# Working out what a nanobody needs to bind Schaalia shikimate kinase

The target is shikimate kinase from Schaalia; the sequence shown may be one domain of it.

Target sequence: MLTEDSSAVLPQPARSVILIGASATGKTSVGRDLAAQLLVDFLDLDDLVEEALGASMDALVIDDHPELVPTQERLACELLRQERLSADGGAVIALSPSVSIMPTVLGAVREARENGHLVVELYASMSEIARRTGLNAPRAVALGAPRAILARLMEQMRQIHGDVAQVSVDTVGRSTDIISQEVRNSL

Starting nanobody: QVQLVESGGGLVQAGASLRLSCAASGSLSNNIFSTMGWYRQAPGKQRELVAAIFLGGNITNYADSVKGRFTISRDRAKNMVYLQMNSLKPEDTAVYYCNFFLFYDTITLESWGQGTQVTVSS

Predicted structure:
């Protein structure tokens, strides 16, 4: 008879990576690259919402689709369930910026962190976000107002994300593969 | 599209108060990712921010020249944005425009009202 000592052969729980951060911080590109390196699935919340509602995110937002926010919240919480996060060696999950600050979703992110999953914030300077999103284009620069409002929004989001993230990665001036390696090194 | 109609402008004496209203309509007018605000343009000058409110967090931003005198507020049930203007000065004379701005990830949408004249006499 073999005596099994569970402390000698402990299964290591699968560890997922949850990417949060403001718009245009590279969550999709970094997340896809990281998932390829780890040989796990990449799950982008926006893609799942588009599939569930049968329209592009652009259309859903522009039309103010009444099921957009409830679907975002439901699918985010489903992605963050412990059984999902522990399946198949883990996954890399990218959350939409607006969804990652919802109280119910933040609660699910905190539970995932407590269960050993890695929560990573990707961030960039306001000037880099503005450049990437076209807010510095002449028609988008309404004498400074959009940039000032976005700076305050981003400060609020950074504080919320900083409270739950274990790792925060500055994406300015860095390639996708370098950022992905830094995230991987934190696993 | 969001459509915006301003009201409440007029001619007042320095030191008086005015309240501007902006009625918003359209499918995006209560979108939590949106910012609504007031801009003004005086003759011969560029349009400038006066005050703005981000609906998703009730975050406000004011131009330095109006801080402490002007207050932006939102009535979500009536789909209205207000600018309470106290202690008005002649330099506040301008056409005041309501603005809607939606920023979500890479999506940027913007709408303007037609403007309402505010004239402050000394």
């Amino acid at each position: 008879m073999l005596t099994e000592d569970s402390s000698a052969v402990l299964p290591q729980p699968a560890r997922s990576v949850i990417l949060i951060g403001a718009s245009a911080t590279g969550k999709t590109s970094v997340g896809r690259d990281l998932a390829a390196q780890l040989l796990v699935d990449f799950l982008d919340l926006d893609d799942l919402v588009e599939e569930a509602l049968g329209a592009s995110m652009d259309a859903l937002v522009i039309d103010d689709h009444p099921e957009l926010v409830p679907t975002q919240e439901r699918l985010a919480c489903e992605l963050l369930r412990q059984e999902r996060l522990s399946a198949d060696g883990g996954a890399v999950i990218a959350l939409s910026p607006s969804v990652s600050i919802m109280p119910t979703v933040l609660g699910a992110v905190r539970e995932a962190r407590e269960n050993g999953h890695l929560v990573v914030e990707l961030y960039a300077s306001m000037s880099e976000i503005a450049r990437r999103t076209g807010l510095n284009a002449p028609r988008a620069v309404a004498l400074g107002a959009p940039r000032a409002i976005l700076a305050r929004l981003m400060e609020q989001m950074r504080q919320i994300h900083g409270d739950v993230a274990q790792v925060s990665v500055d994406t300015v001036g860095r390639s996708t593969d370098i950022i992905s390696q830094e995230v991987r090194n934190s696993l | 599209q969001v459509q915006l109609v301003e009201s409440g402008g007029g001619l007042v004496q320095a030191g008086a108060s005015l309240r501007l209203s902006c009625a918003a309509s359209g499918s995006l007018s209560n979108n939590i990712f949106s910012t609504m605000g007031w801009y003004r343009q005086a003759p011969g000058k560029q349009r400038e921010l006066v005050a703005a409110i981000f609906l998703g967090g009730n975050i406000t931003n004011y131009a330095d020249s109006v801080k402490g005198r002007f207050t932006i507020s939102r009535d979500r049930a009536k789909n209205m944005v207000y600018l309470q203007m106290n202690s008005l000065k002649p330099e506040d004379t301008a056409v005041y425009y309501c603005n809607f701005f939606l920023f979500y990830d890479t999506i940027t949408l913007e709408s303007w009202g037609q403007g309402t004249q505010v004239t402050v006499s000394s």

Everything below about structure or binding was computed, not measured at the bench.

## 1. N61W + D105V

Counting straight along the nanobody chain, Asn61 is in CDR2 and rested against the target's Arg152. Asp105, in CDR3, made only slight contact with the target's Ser23 and Thr133. The replacements put a large aromatic ring at 61 and swapped a negative charge for a small greasy side chain at 105.

This design was predicted to leave binding about the same, so neither replacement was kept. Trp61 still lay on Arg152, and Val105 kept only a faint touch on Thr133. Probably the bigger ring added little because it met the same residue as before.

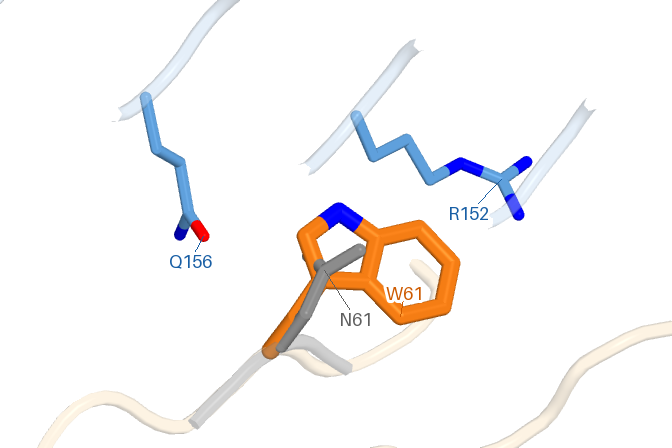
Close-up of N61W, with the old side chain gray, the new one orange and the target's Arg152 and Gln156 blue; the old binder is laid onto the new pose. Only one of the repeated predictions is pictured each time, with dashes for its possible hydrogen bonds; the discussion ignores those that don't recur across predictions.

## 2. I32V

Ile32 sits in CDR1 and had no lasting contact with the target. Valine is a slightly shorter version of the same greasy side chain.

Predicted binding was essentially unchanged, and the working design kept Ile32. The nanobody settled into a somewhat different pose, in which Val32 touched the target's Ile101 and Phe33 reached Ile101 and Met157. Ser27 also hydrogen-bonded to Asp64, while Tyr39 lost its contact with Ala145. The contacts gained outnumber the one lost, so they don't explain the flat result.

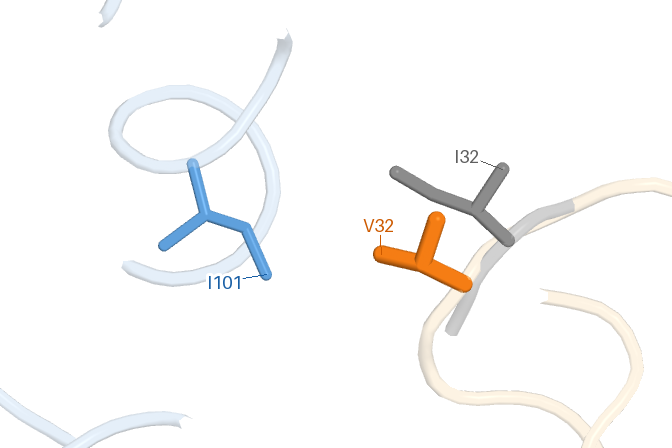
Close-up of I32V beside the target's Ile101, with the old binder laid onto the new pose.

## 3. N31K + F33T

Both positions are in CDR1. Asn31 brushed the target's Val61 and Asp64, and Phe33 lay against Ser98. The replacements brought in a positive charge at 31 and a small polar side chain at 33.

The design was predicted to bind about as well as the working design, which stayed as it was. Lys31 formed a salt bridge with Asp64, as opposite charges can, but Thr33 kept only a trace of the contact with Ser98. The new salt bridge may have made up for the lost aromatic contact, though a paired test can't separate the two.

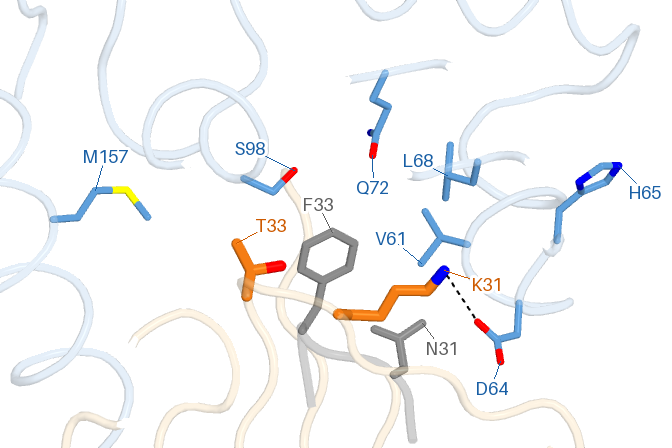
Close-up of N31K + F33T, with target residues including Val61, Asp64 and Ser98.

## 4. F54S

Phe54, in CDR2, sat against the target's Leu153. Serine is much smaller and polar.

This replacement was predicted to boost binding strongly, and Ser54 was carried forward. Ser54 still touched Leu153, so that contact can't account for the change. The pose moved: Ser27 now hydrogen-bonded to Asp64 through both its backbone and its side chain, and Phe33 reached Leu153. Tyr39 lost Ala145. A likely reason is that removing the bulky ring let the nanobody settle where CDR1 could engage the target better.

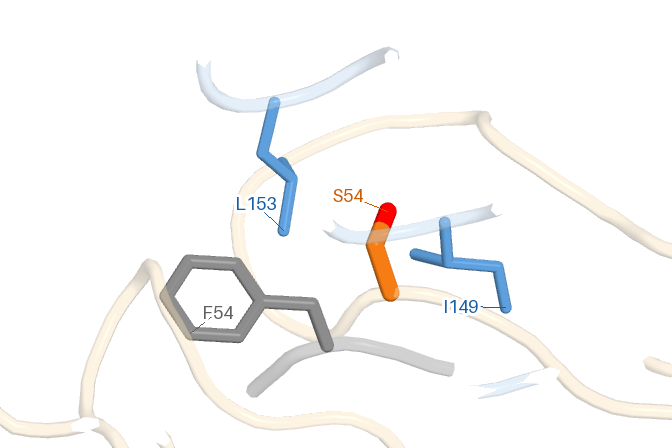
Close-up of F54S, with the target's Ile149 and Leu153.

## 5. F33G

With Ser54 in place, Phe33 had become a busy residue, lying against the target's Ser98, Ile101, Leu153 and Met157. Glycine has no side chain to fill that space.

The design was predicted to diminish binding, and Phe33 stayed. Gly33 kept only a glancing contact with Leu153. The simplest inference is that a large greasy ring suits this mostly greasy patch and that its loss was felt. Thr33 had cost nothing overall earlier, but that was in the old pose, where Phe33 touched only Ser98, and it came together with Lys31.

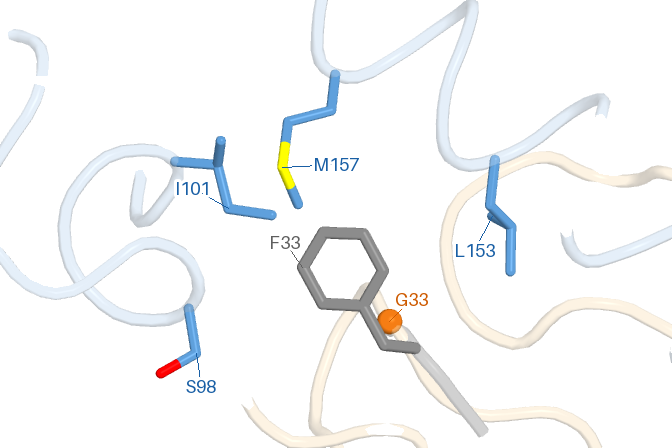
Close-up of F33G, with the target's Ser98, Ile101, Leu153 and Met157.

## 6. L28S

Leu28, in CDR1, lay against the target's Val61 and Asp64, and its backbone also hydrogen-bonded to Asp64. The replacement traded a greasy side chain for a small polar one beside an acidic residue.

Predicted binding held roughly level, and the working design kept Leu28. Ser28 made a side-chain hydrogen bond to Asp64, but neighbouring Ser27 lost both of its own hydrogen bonds to that residue. It looks like an exchange: one polar link gained, others given up along with the greasy contact.

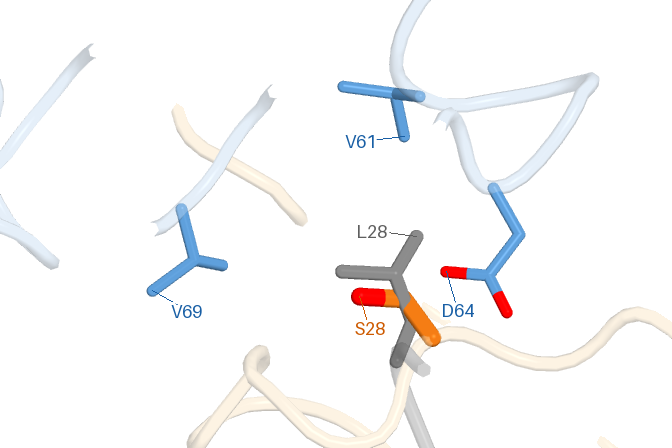
Close-up of L28S, with the target's Val61, Asp64 and Val69.

## 7. I53Y

Ile53 is in CDR2 and only grazed the target's Ile149. Tyrosine is larger, aromatic and carries a hydroxyl group.

This design was predicted to diminish binding, so Ile53 remained. Tyr53 made the same marginal contact with Ile149, gaining nothing for its size. Meanwhile, the backbone hydrogen bonds from Ser27 and Leu28 to Asp64 disappeared. Those losses fit the poorer prediction, but the contacts don't show how a change at 53 would cause them.

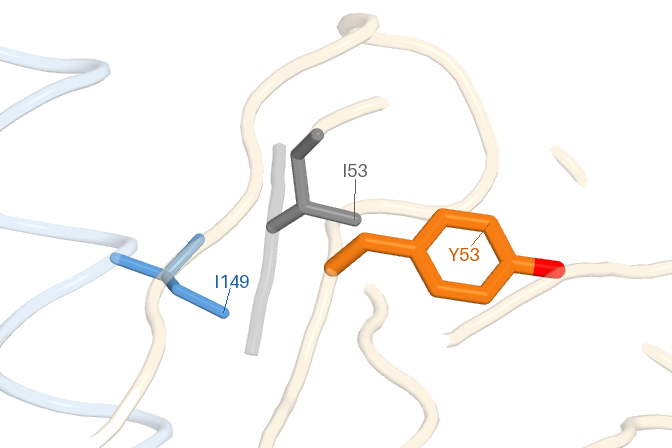
Close-up of I53Y, with the target's Ile149.

## 8. Y104F

Tyr104, in CDR3, rested against the target's Val61 and hydrogen-bonded to Gln72. Phenylalanine keeps the ring but lacks the hydroxyl, making this a clean test of that group.

Predicted binding barely moved, and Tyr104 was retained. Phe104 still lay on Val61, while the hydrogen bond to Gln72 was gone. The inference is that the ring matters more here than the hydroxyl, although no design removed the ring to check.

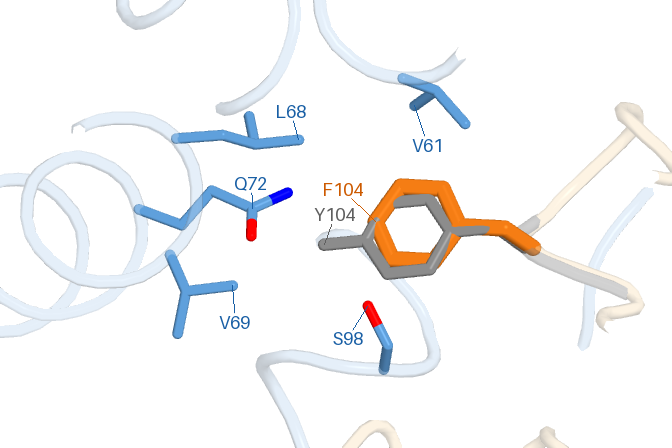
Close-up of Y104F, with target residues including Val61, Gln72 and Ser98.

## 9. S54D

This design returned to position 54 in CDR2, where Ser54 touched the target's Leu153. Aspartate is a little larger than serine and brings a negative charge.

It was predicted to match the working design, which kept Ser54. Asp54 stayed against Leu153, and Ser27 gained a side-chain hydrogen bond to the backbone of His65. The new charge found no partner on the target, which may be why it brought no advantage. Aspartate, like serine, is still much smaller than the original phenylalanine.

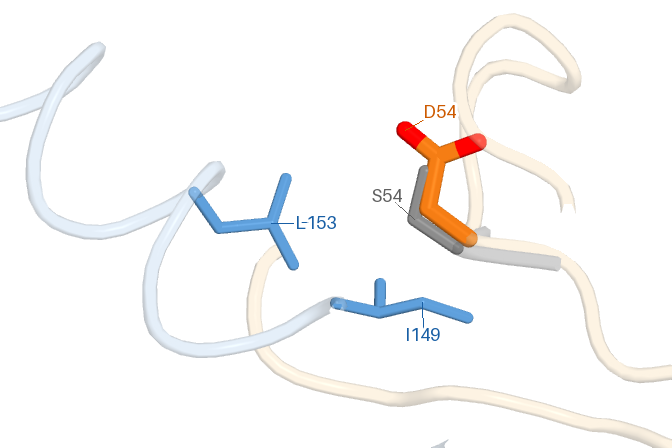
Close-up of S54D, with the target's Ile149 and Leu153.

## 10. T35V + F103L

Thr35, in CDR1, sat against the target's Ile149. Phe103, in CDR3, touched Ser23, Thr133, Leu135, Leu150 and Met154. One replacement swapped a polar side chain for a greasy one of similar size; the other swapped an aromatic ring for a smaller, flexible greasy chain.

Together they were predicted to boost binding, and both were carried forward. Val35 touched Pro146 and Leu150 as well as Ile149, whereas Leu103 kept only Thr133 and Met154. Val35's wider greasy contact is a plausible source of the gain, but neither replacement was tested alone, so the credit can't be divided.

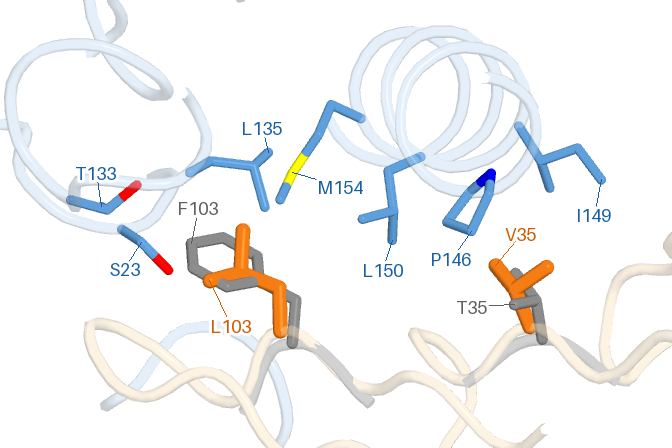
Close-up of T35V + F103L, with target residues including Leu135, Pro146, Ile149 and Leu150.

## 11. G57F

Gly57, in CDR2, had no lasting contact with the target. Phenylalanine puts a large aromatic side chain where there had been none.

The design was predicted to boost binding, and Phe57 joined the working design. The new ring lay against the target's Leu153 and Gln156. Tyr39 also gained contact with Gly144 and a hydrogen bond to its backbone, and Ala52 reached Pro146. In exchange, Val35 lost Pro146 and Leu150, and Leu49 lost Ala145. The likely reason is the ring's new greasy contact with Leu153.

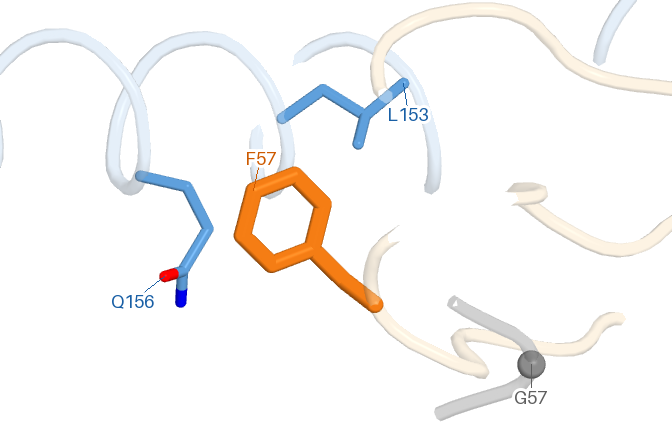
Close-up of G57F, with the target's Leu153 and Gln156; the old binder is laid onto the new pose.

## 12. L28T

Leu28 in CDR1 now touched the target's Asp64 with its side chain and hydrogen-bonded to it through its backbone. Threonine is smaller and partly polar.

Here the replacement was predicted to diminish binding strongly, and Leu28 stayed. The pose shifted and Thr28 lost all lasting contact with the target. Gln1 lost its backbone-to-backbone hydrogen bond with Asp63, and Phe33 came away from Ile101. New contacts from Ile59, Thr60 and Phe101 evidently did not compensate. Ser28 had kept a link to Asp64; Thr28 did not, which may explain why the two fared differently.

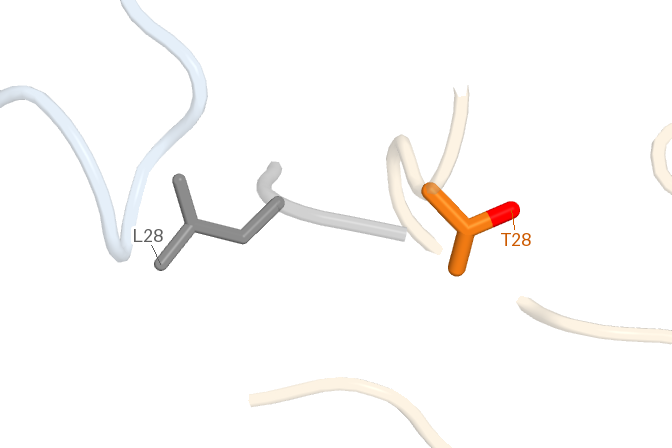
Close-up of L28T, with the old binder laid onto the new pose and no target residue close enough to be drawn.

## 13. N31L + L109A

Asn31, in CDR1, had no lasting target contact, while Leu109, in CDR3, lay against the target's Val61. The replacements made 31 greasy and trimmed 109 to a much smaller side chain.

The pair was predicted to diminish binding, and both original residues stayed. Leu31 only skimmed Val61, and Ala109 had just a slight contact with Ile62. The pose shifted too, costing Gln1 its hydrogen bond with Asp63. Loss of greasy surface at 109 is a reasonable suspect, but the paired replacements leave it unproven.

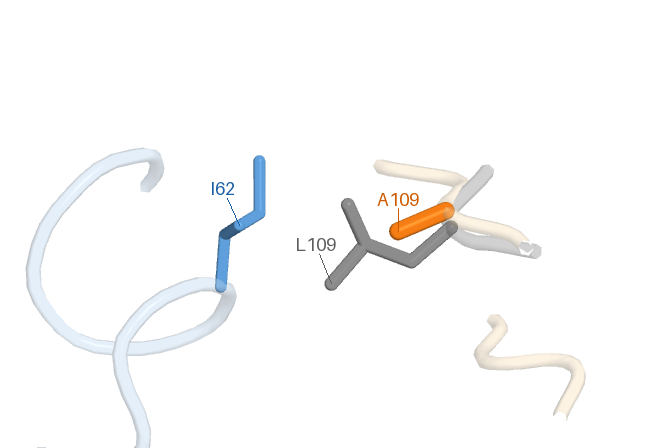
Close-up of L109A, with the target's Ile62; the old binder is laid onto the new pose.

## 14. L28T + N30G

Leu28 again started with its side-chain contact and backbone hydrogen bond to the target's Asp64. Asn30, also in CDR1, had no lasting contact. This design combined threonine at 28 with glycine, which has no side chain, at 30.

It was predicted to diminish binding, and neither replacement was kept. Thr28 made only slight contact with Asp64, and Gly30 made none that lasted. The hydrogen bond between Gln1 and Asp63 was lost again, despite new contacts from Ile32, Phe33 and Phe57. The weakened hold on Asp64 is the likeliest common thread with L28T alone.

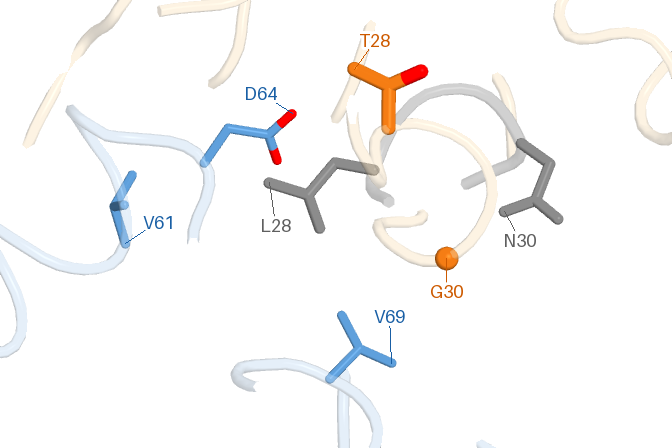
Close-up of L28T + N30G, with the target's Val61, Asp64 and Val69.

## 15. S27I

Ser27, in CDR1, hydrogen-bonded to the target's Asp64 through its backbone. Isoleucine is bulkier and entirely greasy.

This replacement was predicted to diminish binding strongly, so Ser27 stayed. The pose shifted, the hydrogen bond vanished, and Ile27 merely grazed Asp64. Gln1 also lost Asp63, and Phe33 lost Ile101. A bulky greasy side chain is probably a poor match for the charged Asp64.

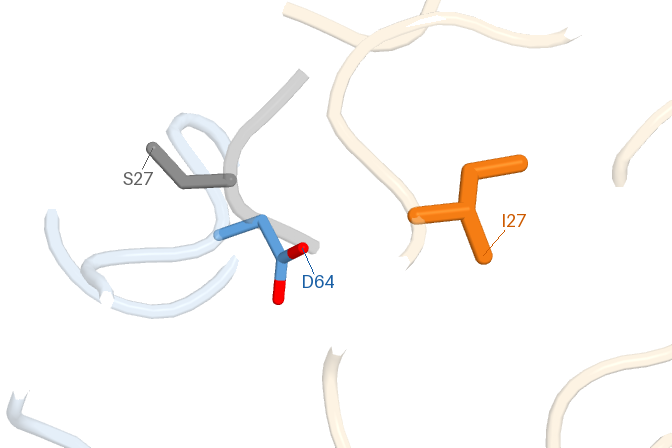
Close-up of S27I, with the target's Asp64; the old binder is laid onto the new pose.

## The final design

The best design overall was the one reached with G57F. It carried T35V, F54S, G57F and F103L, and was predicted to boost binding strongly compared with the starting nanobody.

Final nanobody: QVQLVESGGGLVQAGASLRLSCAASGSLSNNIFSVMGWYRQAPGKQRELVAAISLGFNITNYADSVKGRFTISRDRAKNMVYLQMNSLKPEDTAVYYCNFFLLYDTITLESWGQGTQVTVSS

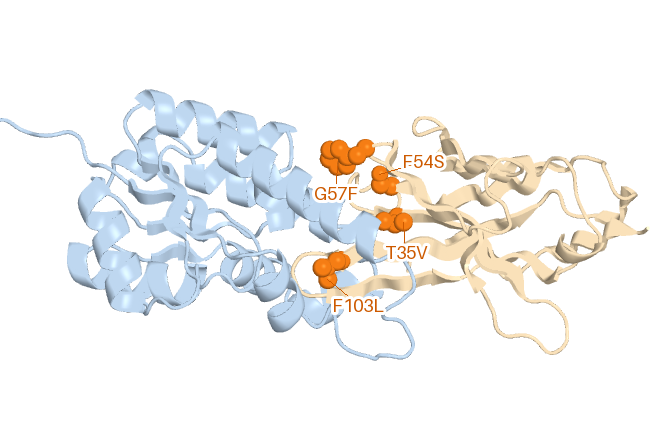
The whole final complex, with the target pale blue, the binder pale orange and the side chains that differ from the start shown as orange spheres.

## What this target wants from a binder

The predictions favor a greasy core with a few well-placed polar links. In CDR1, Phe33 covered the target's Ile101, Leu153, Met157 and Ile160 in the final design, and glycine there was costly. Phe57 in CDR2 added a ring against Leu153 and Gln156. Bulk was not welcome everywhere in that loop, though: position 54 did better with serine than phenylalanine, with aspartate about equal to serine, and tyrosine at 53 was unfavorable.

Val35 and Leu103 arrived together, so the safe lesson is that the pair worked. In CDR3, Tyr104 and Ile107 both touched Val61. An aromatic ring at 104 sufficed with or without its hydroxyl, while Leu109 is probably worth keeping greasy and full-sized.

The start of CDR1 needs care because of the acidic Asp64. Ser27 and Leu28 held it through their backbones, and isoleucine at 27 or threonine at 28 went with a shifted pose and poorer predictions. Serine at 28 was tolerated, but in an earlier working design. Lysine at 31 could pair with Asp64, yet showed no net gain alongside F33T. Asp105 hydrogen-bonded to Ser96 and Ser98 but also sat near the target's Asp46, a like charge, so further negative charge there looks unwise.

Finally, new contacts alone were a poor guide. Several designs gained some and still fell behind, often when the links to Asp63 and Asp64 were lost.